The target is a bacterial molybdopterin-guanine dinucleotide biosynthesis protein A like protein.

Target sequence: MLKDITSVQPLENYQLHLKFEDNQEGVVDISQLIEFTGIFAPLQDLTYFNQVKLNPEWGTIYWENGADLDPDVLYCIVTNQIISTYEKASFR

Starting nanobody, numbered sequentially along its chain: EVQLVESGGGLVQPGGSLRLSCAASGYTFGIYIMGWYRQAPGKGREFVAAILYSGTAGYADSVKGRFTISRDNSKNTVYLQMNSLRAEDTAVYYCAAISVSYSISDYWGQGTQVTVSS

Here is the predicted structure of the unmutated complex.
């Protein structure tokens, strides 16, 4: 189930407020999802983290260095759902 | 490239227990949600359990209270403790690494057989 992100707003301490195309919304603490290594290492700097961008064509969020996050993963976290990745893996 | 190898499957009586392991290599654990899925003969692959980097776990309704997922980030290993096993738990169990990034691939193990039979 693919859900486009329609808005992203950085809050304090690695939190993002997200709104999705189905009007679900919520806050995700990105530091709970990832280790700040590799392409994500610059995100540990909150000034850089807060420069997150929305790609409205793909409904995804990303940073200028190419780091991105999967909107289906974020949607499941915001809605407190267990990720059903079997169908996701079948389409990837 | 990530490689996932499951182990710990086997034949067990109803009511028994098994512990599955999934050893991961070639990767960093911190960008994957780790999960277990299963597939019985003639059926589709179904979700069993998943665990976030933070340790927060989720379970399919059919296994809640009987199965426990855990992860050891220092060993790059994920476990599925299966208690009170039933015949309907018979399946090939697959470990999965589900990327939190849209640009990074998900990975699947080859599976380990669990058979619950008298």
């Amino acid at each position: 189930m693919l859900k486009d992100i329609t808005s992203v707003q950085p809050l304090e301490n690695y939190q993002l407020h997200l709104k999705f195309e189905d009007n679900q919304e919520g806050v995700v603490d990105i530091s709970q999802l990832i280790e700040f290594t590799g392409i994500f290492a610059p995100l540990q700097d909150l000034t850089y983290f807060n420069q997150v961008k929305l790609n409205p064509e793909w409904g995804t969020i990303y940073w200028e260095n190419g780091a991105d996050l999967d909107p289906d993963v974020l949607y499941c976290i915001v809605t407190n759902q267990i990720i059903s990745t079997y169908e996701k893996a079948s389409f990837r | 490239e990530v490689q996932l190898v499951e182990s710990g499957g086997g034949l067990v009586q109803p009511g028994g227990s098994l512990r599955l392991s999934c050893a991961a290599s070639g990767y960093t654990f911190g960008i994957y949600i780790m999960g277990w899925y299963r597939q019985a003969p003639g059926k589709g692959r179904e979700f069993v359990a998943a665990i976030l980097y933070s340790g927060t776990a989720g379970y399919a309704d059919s296994v809640k209270g009987r199965f426990t997922i855990s992860r050891d980030n220092s060993k790059n290993t994920v476990y599925l403790q299966m208690n009170s096993l039933r015949a309907e738990d018979t399946a090939v169990y697959y470990c999965a690494a589900i990327s939190v990034s849209y640009s990074i691939s998900d990975y699947w193990g080859q599976g380990t057989q669990v058979t619950v039979s008298s």

Nothing here is measured experimentally: structures and binding outcomes alike are computational predictions.

## Tyr53Asn and Ser101Leu

The binder's Tyr53, in CDR2, rests against target Ile34 and Glu35, while its Ser101, in CDR3, hydrogen-bonds to target Asp68. With Tyr53Asn and Ser101Leu together, which word fits the predicted binding: stronger or weaker?

Far weaker, so the starting design remains the incumbent, the one to beat. The variant has no reliably modelled binding position. Losing an aromatic ring or a hydroxyl could be responsible, but we cannot say which.

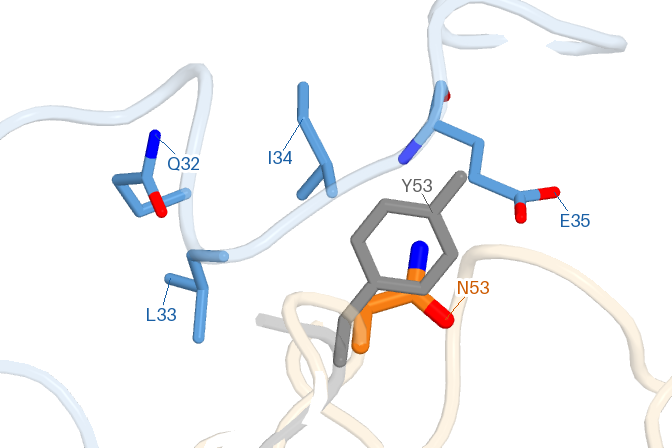
Tyr53Asn, with the old side chain in gray, the new one in orange, and target Gln32, Leu33, Ile34 and Glu35 in blue. These views use one predicted model apiece and draw its polar contacts as dashes; the text counts only contacts that most of the models share.

## Ile98Val

Ile98 in CDR3 leans on target Thr85. Can you tell me where Ile98Val stands against the incumbent in predicted binding?

About level, and we keep isoleucine. Val98 only grazes target Val73, while binder Ile33 picks up target Leu33. The contact with Thr85 seems dispensable, or else is offset by that gain.

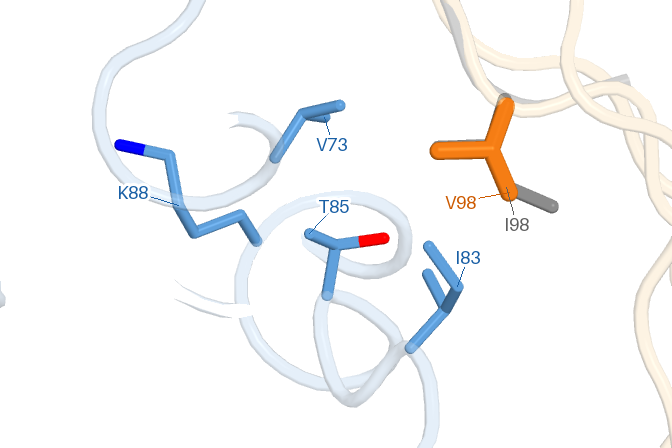
Ile98Val beside target Val73, Ile83, Thr85 and Lys88.

## Ser101His

Return to binder Ser101 and its hydrogen bond to target Asp68. Is the Ser101His variant predicted to bind more tightly or more loosely than the incumbent?

More loosely, so serine stays. Histidine still bonds to Asp68 and also reaches target Phe40, so the contacts do not explain the loss. Perhaps its rigid ring is awkward to fit here.

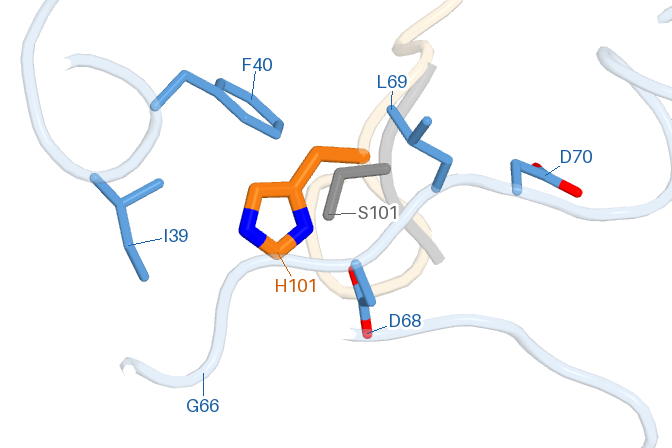
Ser101His near target Ile39, Phe40 and Asp68.

## Gly30Met and Ser101Lys

Gly30 in CDR1 shares a backbone hydrogen bond with target Glu35. Pair Gly30Met with Ser101Lys, again replacing the serine that bonds to target Asp68. Does the variant lose predicted affinity?

Yes, a great deal, and both mutations are dropped. No dependable model of the complex emerges. Glycine may allow a backbone shape that methionine resists, or lysine may fit poorly despite the nearby acid.

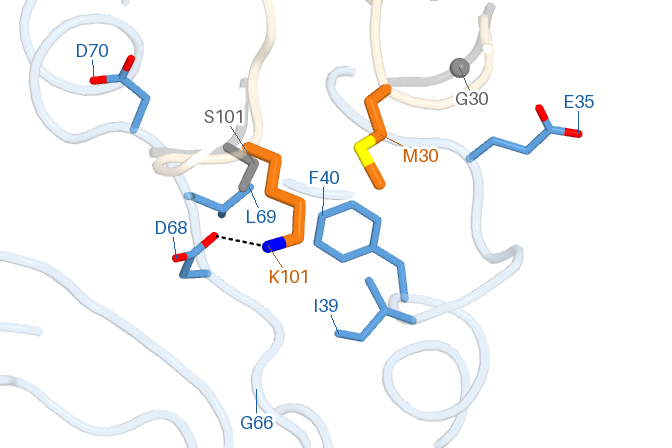
Gly30Met and Ser101Lys with target Glu35, Phe40, Asp68 and Asp70.

## Ile33Trp and Tyr102Asp

Ile33 in CDR1 touches target Val73 and Ile83. Tyr102 in CDR3 lies against target Thr60 and Asp70, its backbone bonded to Asp68. After Ile33Trp and Tyr102Asp, should we expect a worse binder?

Yes, it is predicted to bind far worse, with no trustworthy placement on the target. The incumbent stands. Tryptophan might crowd its neighbors, and a short aspartate might be repelled by the target's acids, but neither effect is isolated.

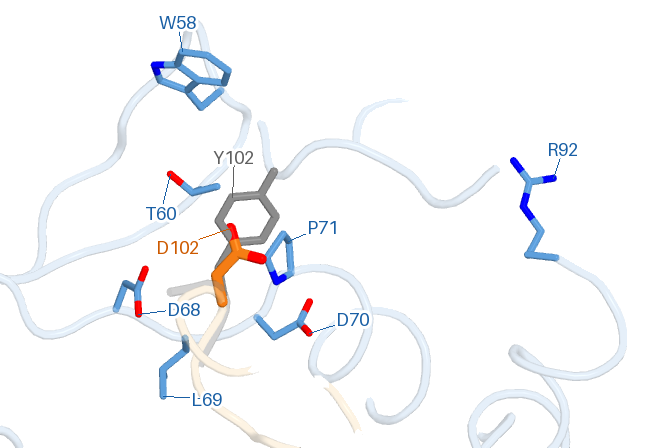
Tyr102Asp among target Trp58, Thr60, Asp68 and Asp70.

## Ile33Val

Now Ile33Val trims the binder side chain that meets target Val73 and Ile83. Is the computed binding stronger or weaker?

Neither; it is about equal, and isoleucine remains. Valine keeps Ile83 but lets go of Val73. Elsewhere, binder Phe47 reaches target Ser84 and binder Ser54 adds a bond to target Gln32, while binder Ser103 loses its backbone bond to target Asp68. These shifts may cancel.

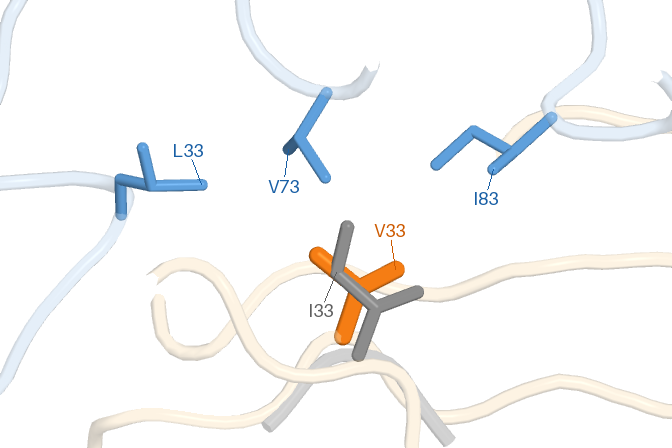
Ile33Val facing target Leu33, Val73 and Ile83.

## Tyr102Glu

Tyr102Glu puts an acid where the binder's ring meets target Thr60 and Asp70. Where would you place its predicted binding relative to the incumbent?

Roughly level, so tyrosine is retained. Glutamate keeps the backbone bond to target Asp68 and lies along target Asp70 and Pro71, though its charge is close to both aspartates. Those contacts, with new ones from binder Ile98 to target Tyr86 and binder Trp108 to target Ser90, may balance the repulsion.

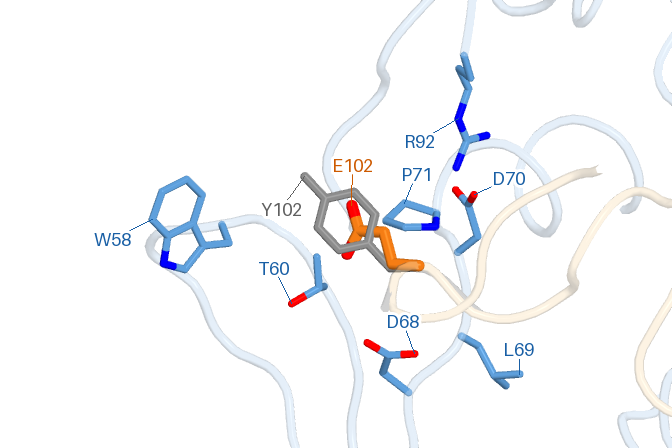
Tyr102Glu near target Thr60, Asp68, Asp70 and Pro71.

## Ser103Thr

Ser103 in CDR3 hydrogen-bonds to target Asp68 through backbone and side chain. Is Ser103Thr modelled as a tighter or a looser binder?

Neither; it roughly matches the incumbent and is not adopted. Threonine keeps the side-chain bond, loses the backbone one and presses against Asp68, apparently an even trade.

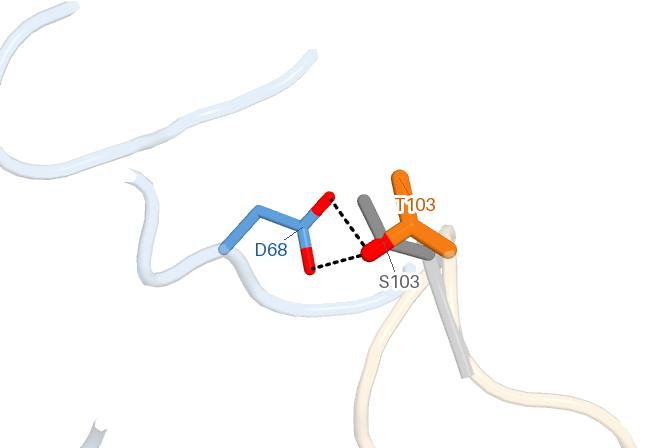
Ser103Thr next to target Asp68.

## Gly58Tyr and Ser103Tyr

Gly58 in CDR2 only brushes target Ile82, and binder Ser103 bonds to target Asp68. Do Gly58Tyr and Ser103Tyr together cost affinity?

No, predicted affinity rises, and this variant becomes the incumbent. Binder Tyr58 just skims target Asn80, while binder Tyr103 lies against Asp68 without serine's hydrogen bonds. Broader surface coverage may help, but neither tyrosine can be credited alone.

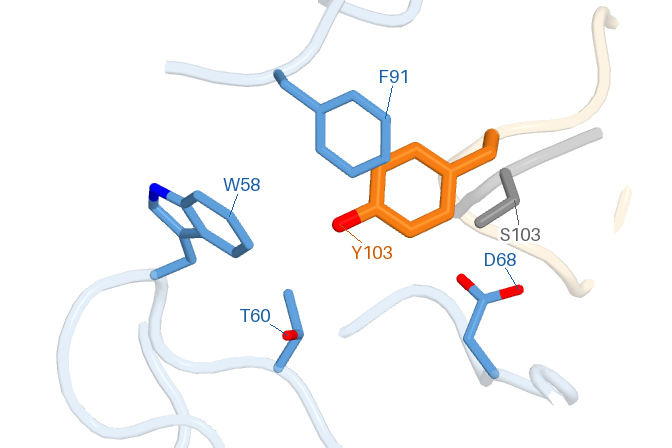
Ser103Tyr with target Trp58, Thr60, Asp68 and Phe91.

## Tyr102His

In the new incumbent, Tyr102 rests on target Asp70 and Pro71, its backbone bonded to target Asp68. Is the binder worse after Tyr102His?

Yes, it is predicted to bind worse, and tyrosine stays. Histidine preserves only the backbone bond. Losing the side-chain packing, which glutamate retains, is plausibly part of the cost.

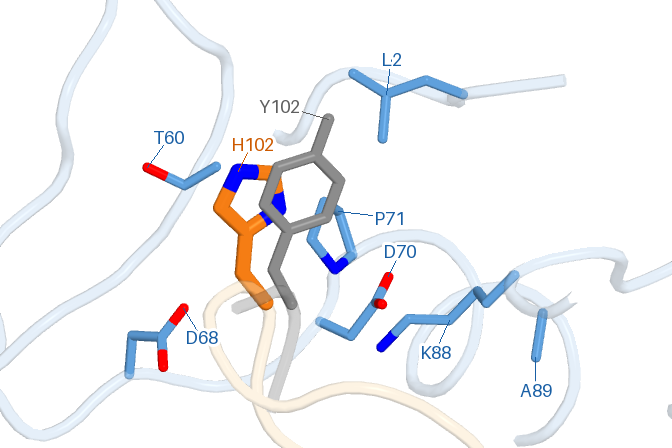
Tyr102His beside target Asp68, Asp70 and Pro71.

## Ser99Gly and Val100Leu

In CDR3, Ser99 lightly touches target Asp70 and Val73. Its neighbor Val100 nestles against target Ile34 and Leu69 and pairs backbones with Asp70. Do Ser99Gly and Val100Leu make predicted binding stronger or weaker?

Weaker, and neither is kept. Gly99's backbone bonds to target Lys88. Leu100 holds the backbone pairing and Ile34 but exchanges Leu69 for target Leu33, which also gains binder Ile33 and loses binder Leu52. Leucine may fit less neatly, or glycine may loosen the loop.

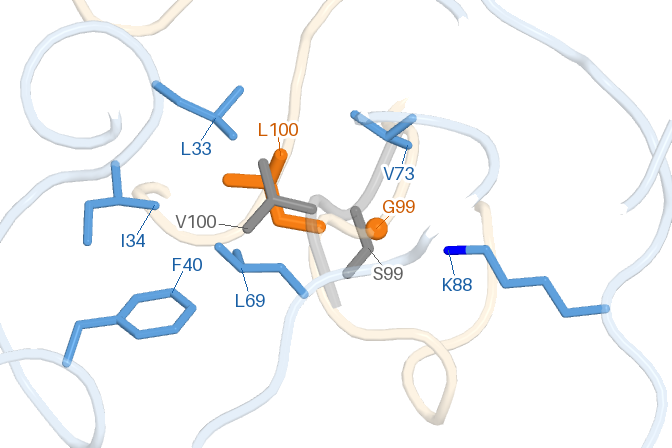
Ser99Gly and Val100Leu among target Leu33, Ile34, Leu69 and Lys88.

## Ser101Met

Ser101Met removes the binder hydroxyl that bonds to target Asp68. Where does this variant stand in computed binding?

About level with the incumbent, which keeps its serine. Methionine settles against target Ile39 and Phe40, binder Thr56 gains a bond to target Gln32, and binder Tyr102 reaches target Thr60. A flexible, nonpolar chain may recover through packing what it gives up in hydrogen bonding.

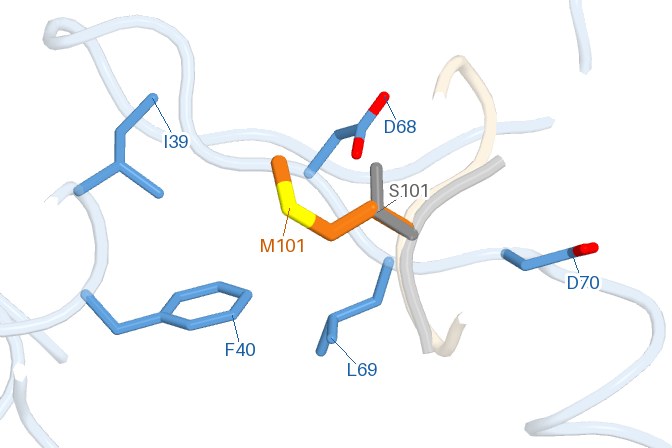
Ser101Met near target Ile39, Phe40 and Asp68.

## Ser54Asn

Ser54 in CDR2 sits against target Gln32, their backbones hydrogen-bonded. Should we expect Ser54Asn to bind more tightly or more loosely?

The prediction is looser binding, so serine remains. Asparagine still touches Gln32, but the backbone bond disappears. That loss seems to outweigh new contacts from binder Ile33 and Val100 to target Leu33.

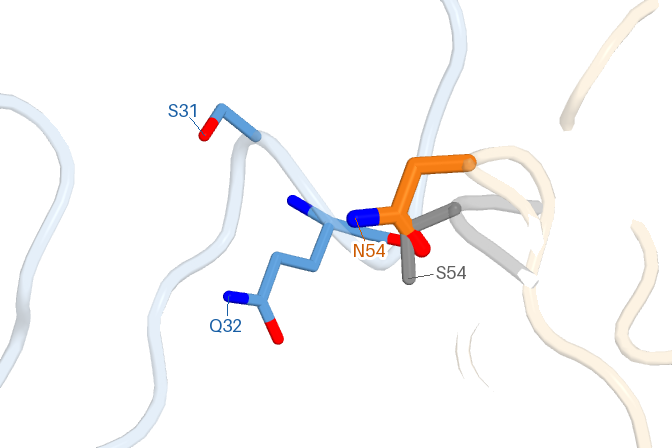
Ser54Asn alongside target Ser31 and Gln32.

## Leu52Ile

Leu52 in CDR2 contacts target Leu33, and Leu52Ile moves the side chain's branch closer to the backbone. Is affinity lost?

No, the variant gains predicted affinity and becomes the incumbent. Ile52 itself only grazes target Gln32, Leu33 and Ile77, but binder Ile33 and Val100 now close onto Leu33. The benefit may be indirect, letting neighbors fit better around this hydrophobic residue.

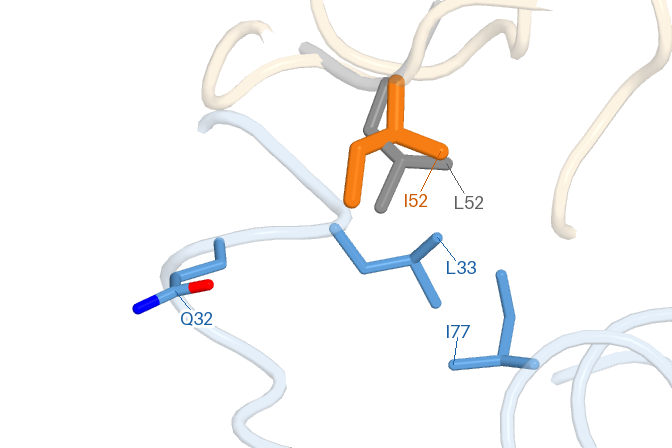
Leu52Ile facing target Gln32, Leu33 and Ile77.

## Tyr53Ile and Asp106Thr

Binder Tyr53 now lies along target Gln32 through Glu35, and Asp106 in CDR3 forms a salt bridge with target Lys88. Do Tyr53Ile and Asp106Thr make a worse binder?

Yes, modelled binding is worse, and both are set aside. Ile53 touches the same stretch, whereas Thr106 scarcely reaches Lys88. The lost charge pair is a likely contributor, though removing the ring may matter too.

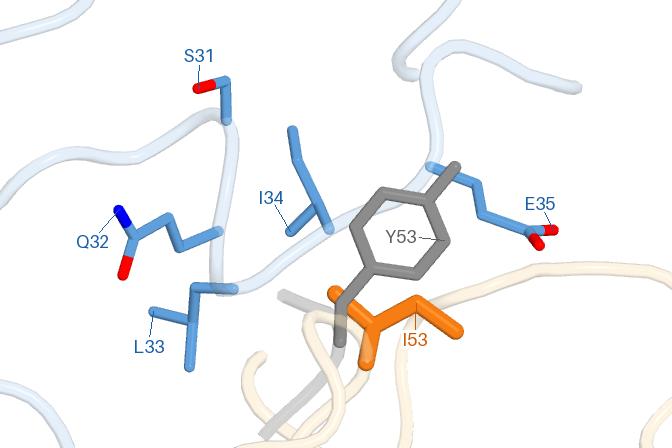
Tyr53Ile along target Ser31 through Glu35.

## Ile31Thr

Ile31 in CDR1 rests on target Phe40, and Ile31Thr makes it smaller and more polar. Pick your word for the predicted binding: stronger or weaker?

Stronger, so the incumbent takes on this mutation. Threonine keeps the Phe40 contact. Target Leu33 gains packing from binder Ile52 and a backbone bond with binder Tyr53, while framework Tyr37 meets target Thr85. The smaller residue may let the binder seat more closely.

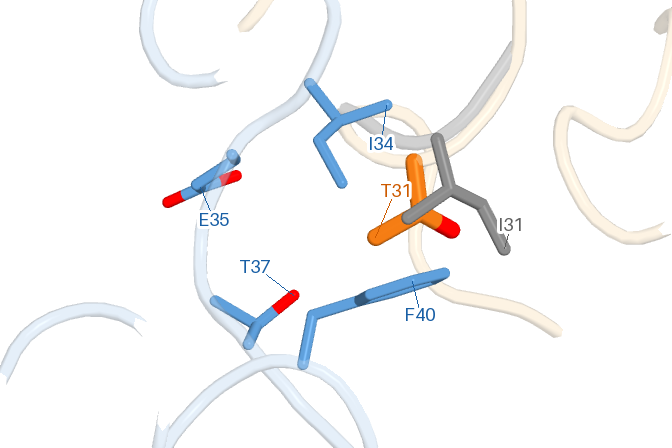
Ile31Thr near target Ile34, Glu35, Thr37 and Phe40.

## Tyr102Arg and Tyr103Arg

Binder Tyr102 touches target Asp70 and bonds through its backbone to target Asp68, on which binder Tyr103 rests. Tyr102Arg and Tyr103Arg bring positive charge to these acids. Where does the variant stand in predicted binding?

Behind the incumbent, so both tyrosines stay. Arg102 keeps the backbone bond and contacts target Thr60, Asp70 and Pro71. Arg103 touches Asp68 and bonds to the backbone of target Gly66, while binder Ser101 loses its backbone bond to target Lys88. Neither arginine forms a salt bridge, so the cost of shedding water may go unpaid.

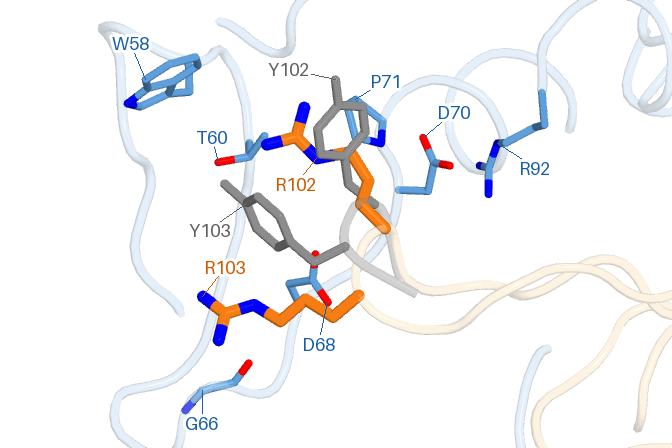
Tyr102Arg and Tyr103Arg with target Thr60, Gly66, Asp68 and Asp70.

## Tyr102Arg

Take Tyr102Arg by itself, replacing only the binder ring that lies on target Asp70. Is predicted binding tighter or looser than the incumbent's?

Looser, and the mutation is discarded. Arginine again touches target Thr60, Asp70 and Pro71 and keeps the backbone bond to Asp68. Target Ile83 trades binder Phe47 for Ile98, and binder Asp106 adds packing against target Lys88. The contacts give no clear cause, but packing at this position is evidently not sufficient.

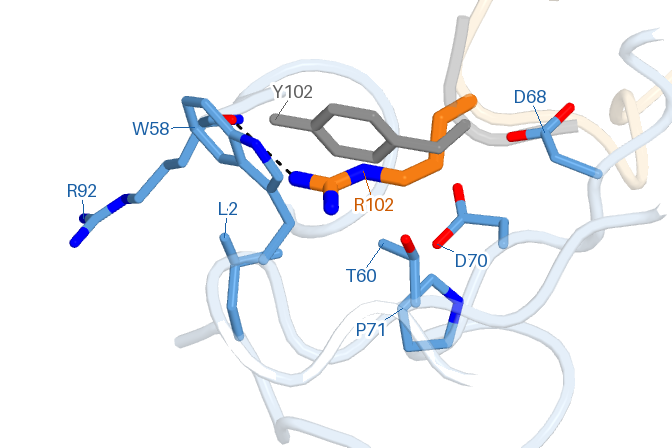
Tyr102Arg beside target Thr60, Asp68, Asp70 and Pro71.

## What does this target want?

The best design carries Ile31Thr, Leu52Ile, Gly58Tyr and Ser103Tyr, and is predicted to bind far better than the starting nanobody.

Final sequence: EVQLVESGGGLVQPGGSLRLSCAASGYTFGTYIMGWYRQAPGKGREFVAAIIYSGTAYYADSVKGRFTISRDNSKNTVYLQMNSLRAEDTAVYYCAAISVSYYISDYWGQGTQVTVSS

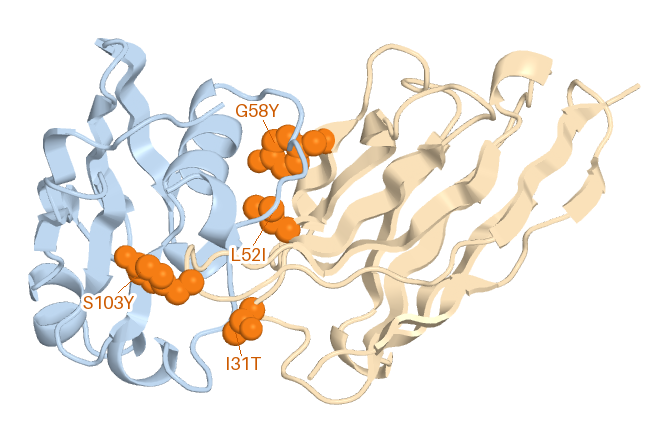
The final complex, with the target in pale blue, the binder in pale orange and side chains that differ from the start as orange spheres.

The predictions favor a binder that pairs backbones with the target: binder Gly30 with target Glu35, Tyr53 with Leu33, Ser54 with Gln32, and Val100 with Asp70. Around these bonds they favor compact, branched side chains. Binder Ile33, Ile52 and Val100 gather on target Leu33, with Val100 also reaching target Ile34, Phe40 and Leu69. Against Phe40, threonine suits binder position 31 better than isoleucine.

Near target Asp68 and Asp70, the favored binder residues are uncharged: Ser101, Tyr102 and Tyr103. The last is supported only jointly with binder Tyr58, which lies on target Ile77 and Ile83 in the final model. Framework Tyr37, Phe47 and Trp108 add aromatic contacts along target Ile82, Ile83 and Thr85, and binder Asp106 supplies an acid for target Lys88.

In the designs where they are tried, valine at binder position 33 or 98, methionine at 101, glutamate at 102 and threonine at 103 make little predicted difference. The predictions argue against histidine at 101 or 102, asparagine at 54, and arginine at 102 despite its acidic surroundings. They also disfavor Tyr53Asn with Ser101Leu, Gly30Met with Ser101Lys, and Ile33Trp with Tyr102Asp, and less severely Ser99Gly with Val100Leu and Tyr53Ile with Asp106Thr, though no member of these pairs can be blamed alone.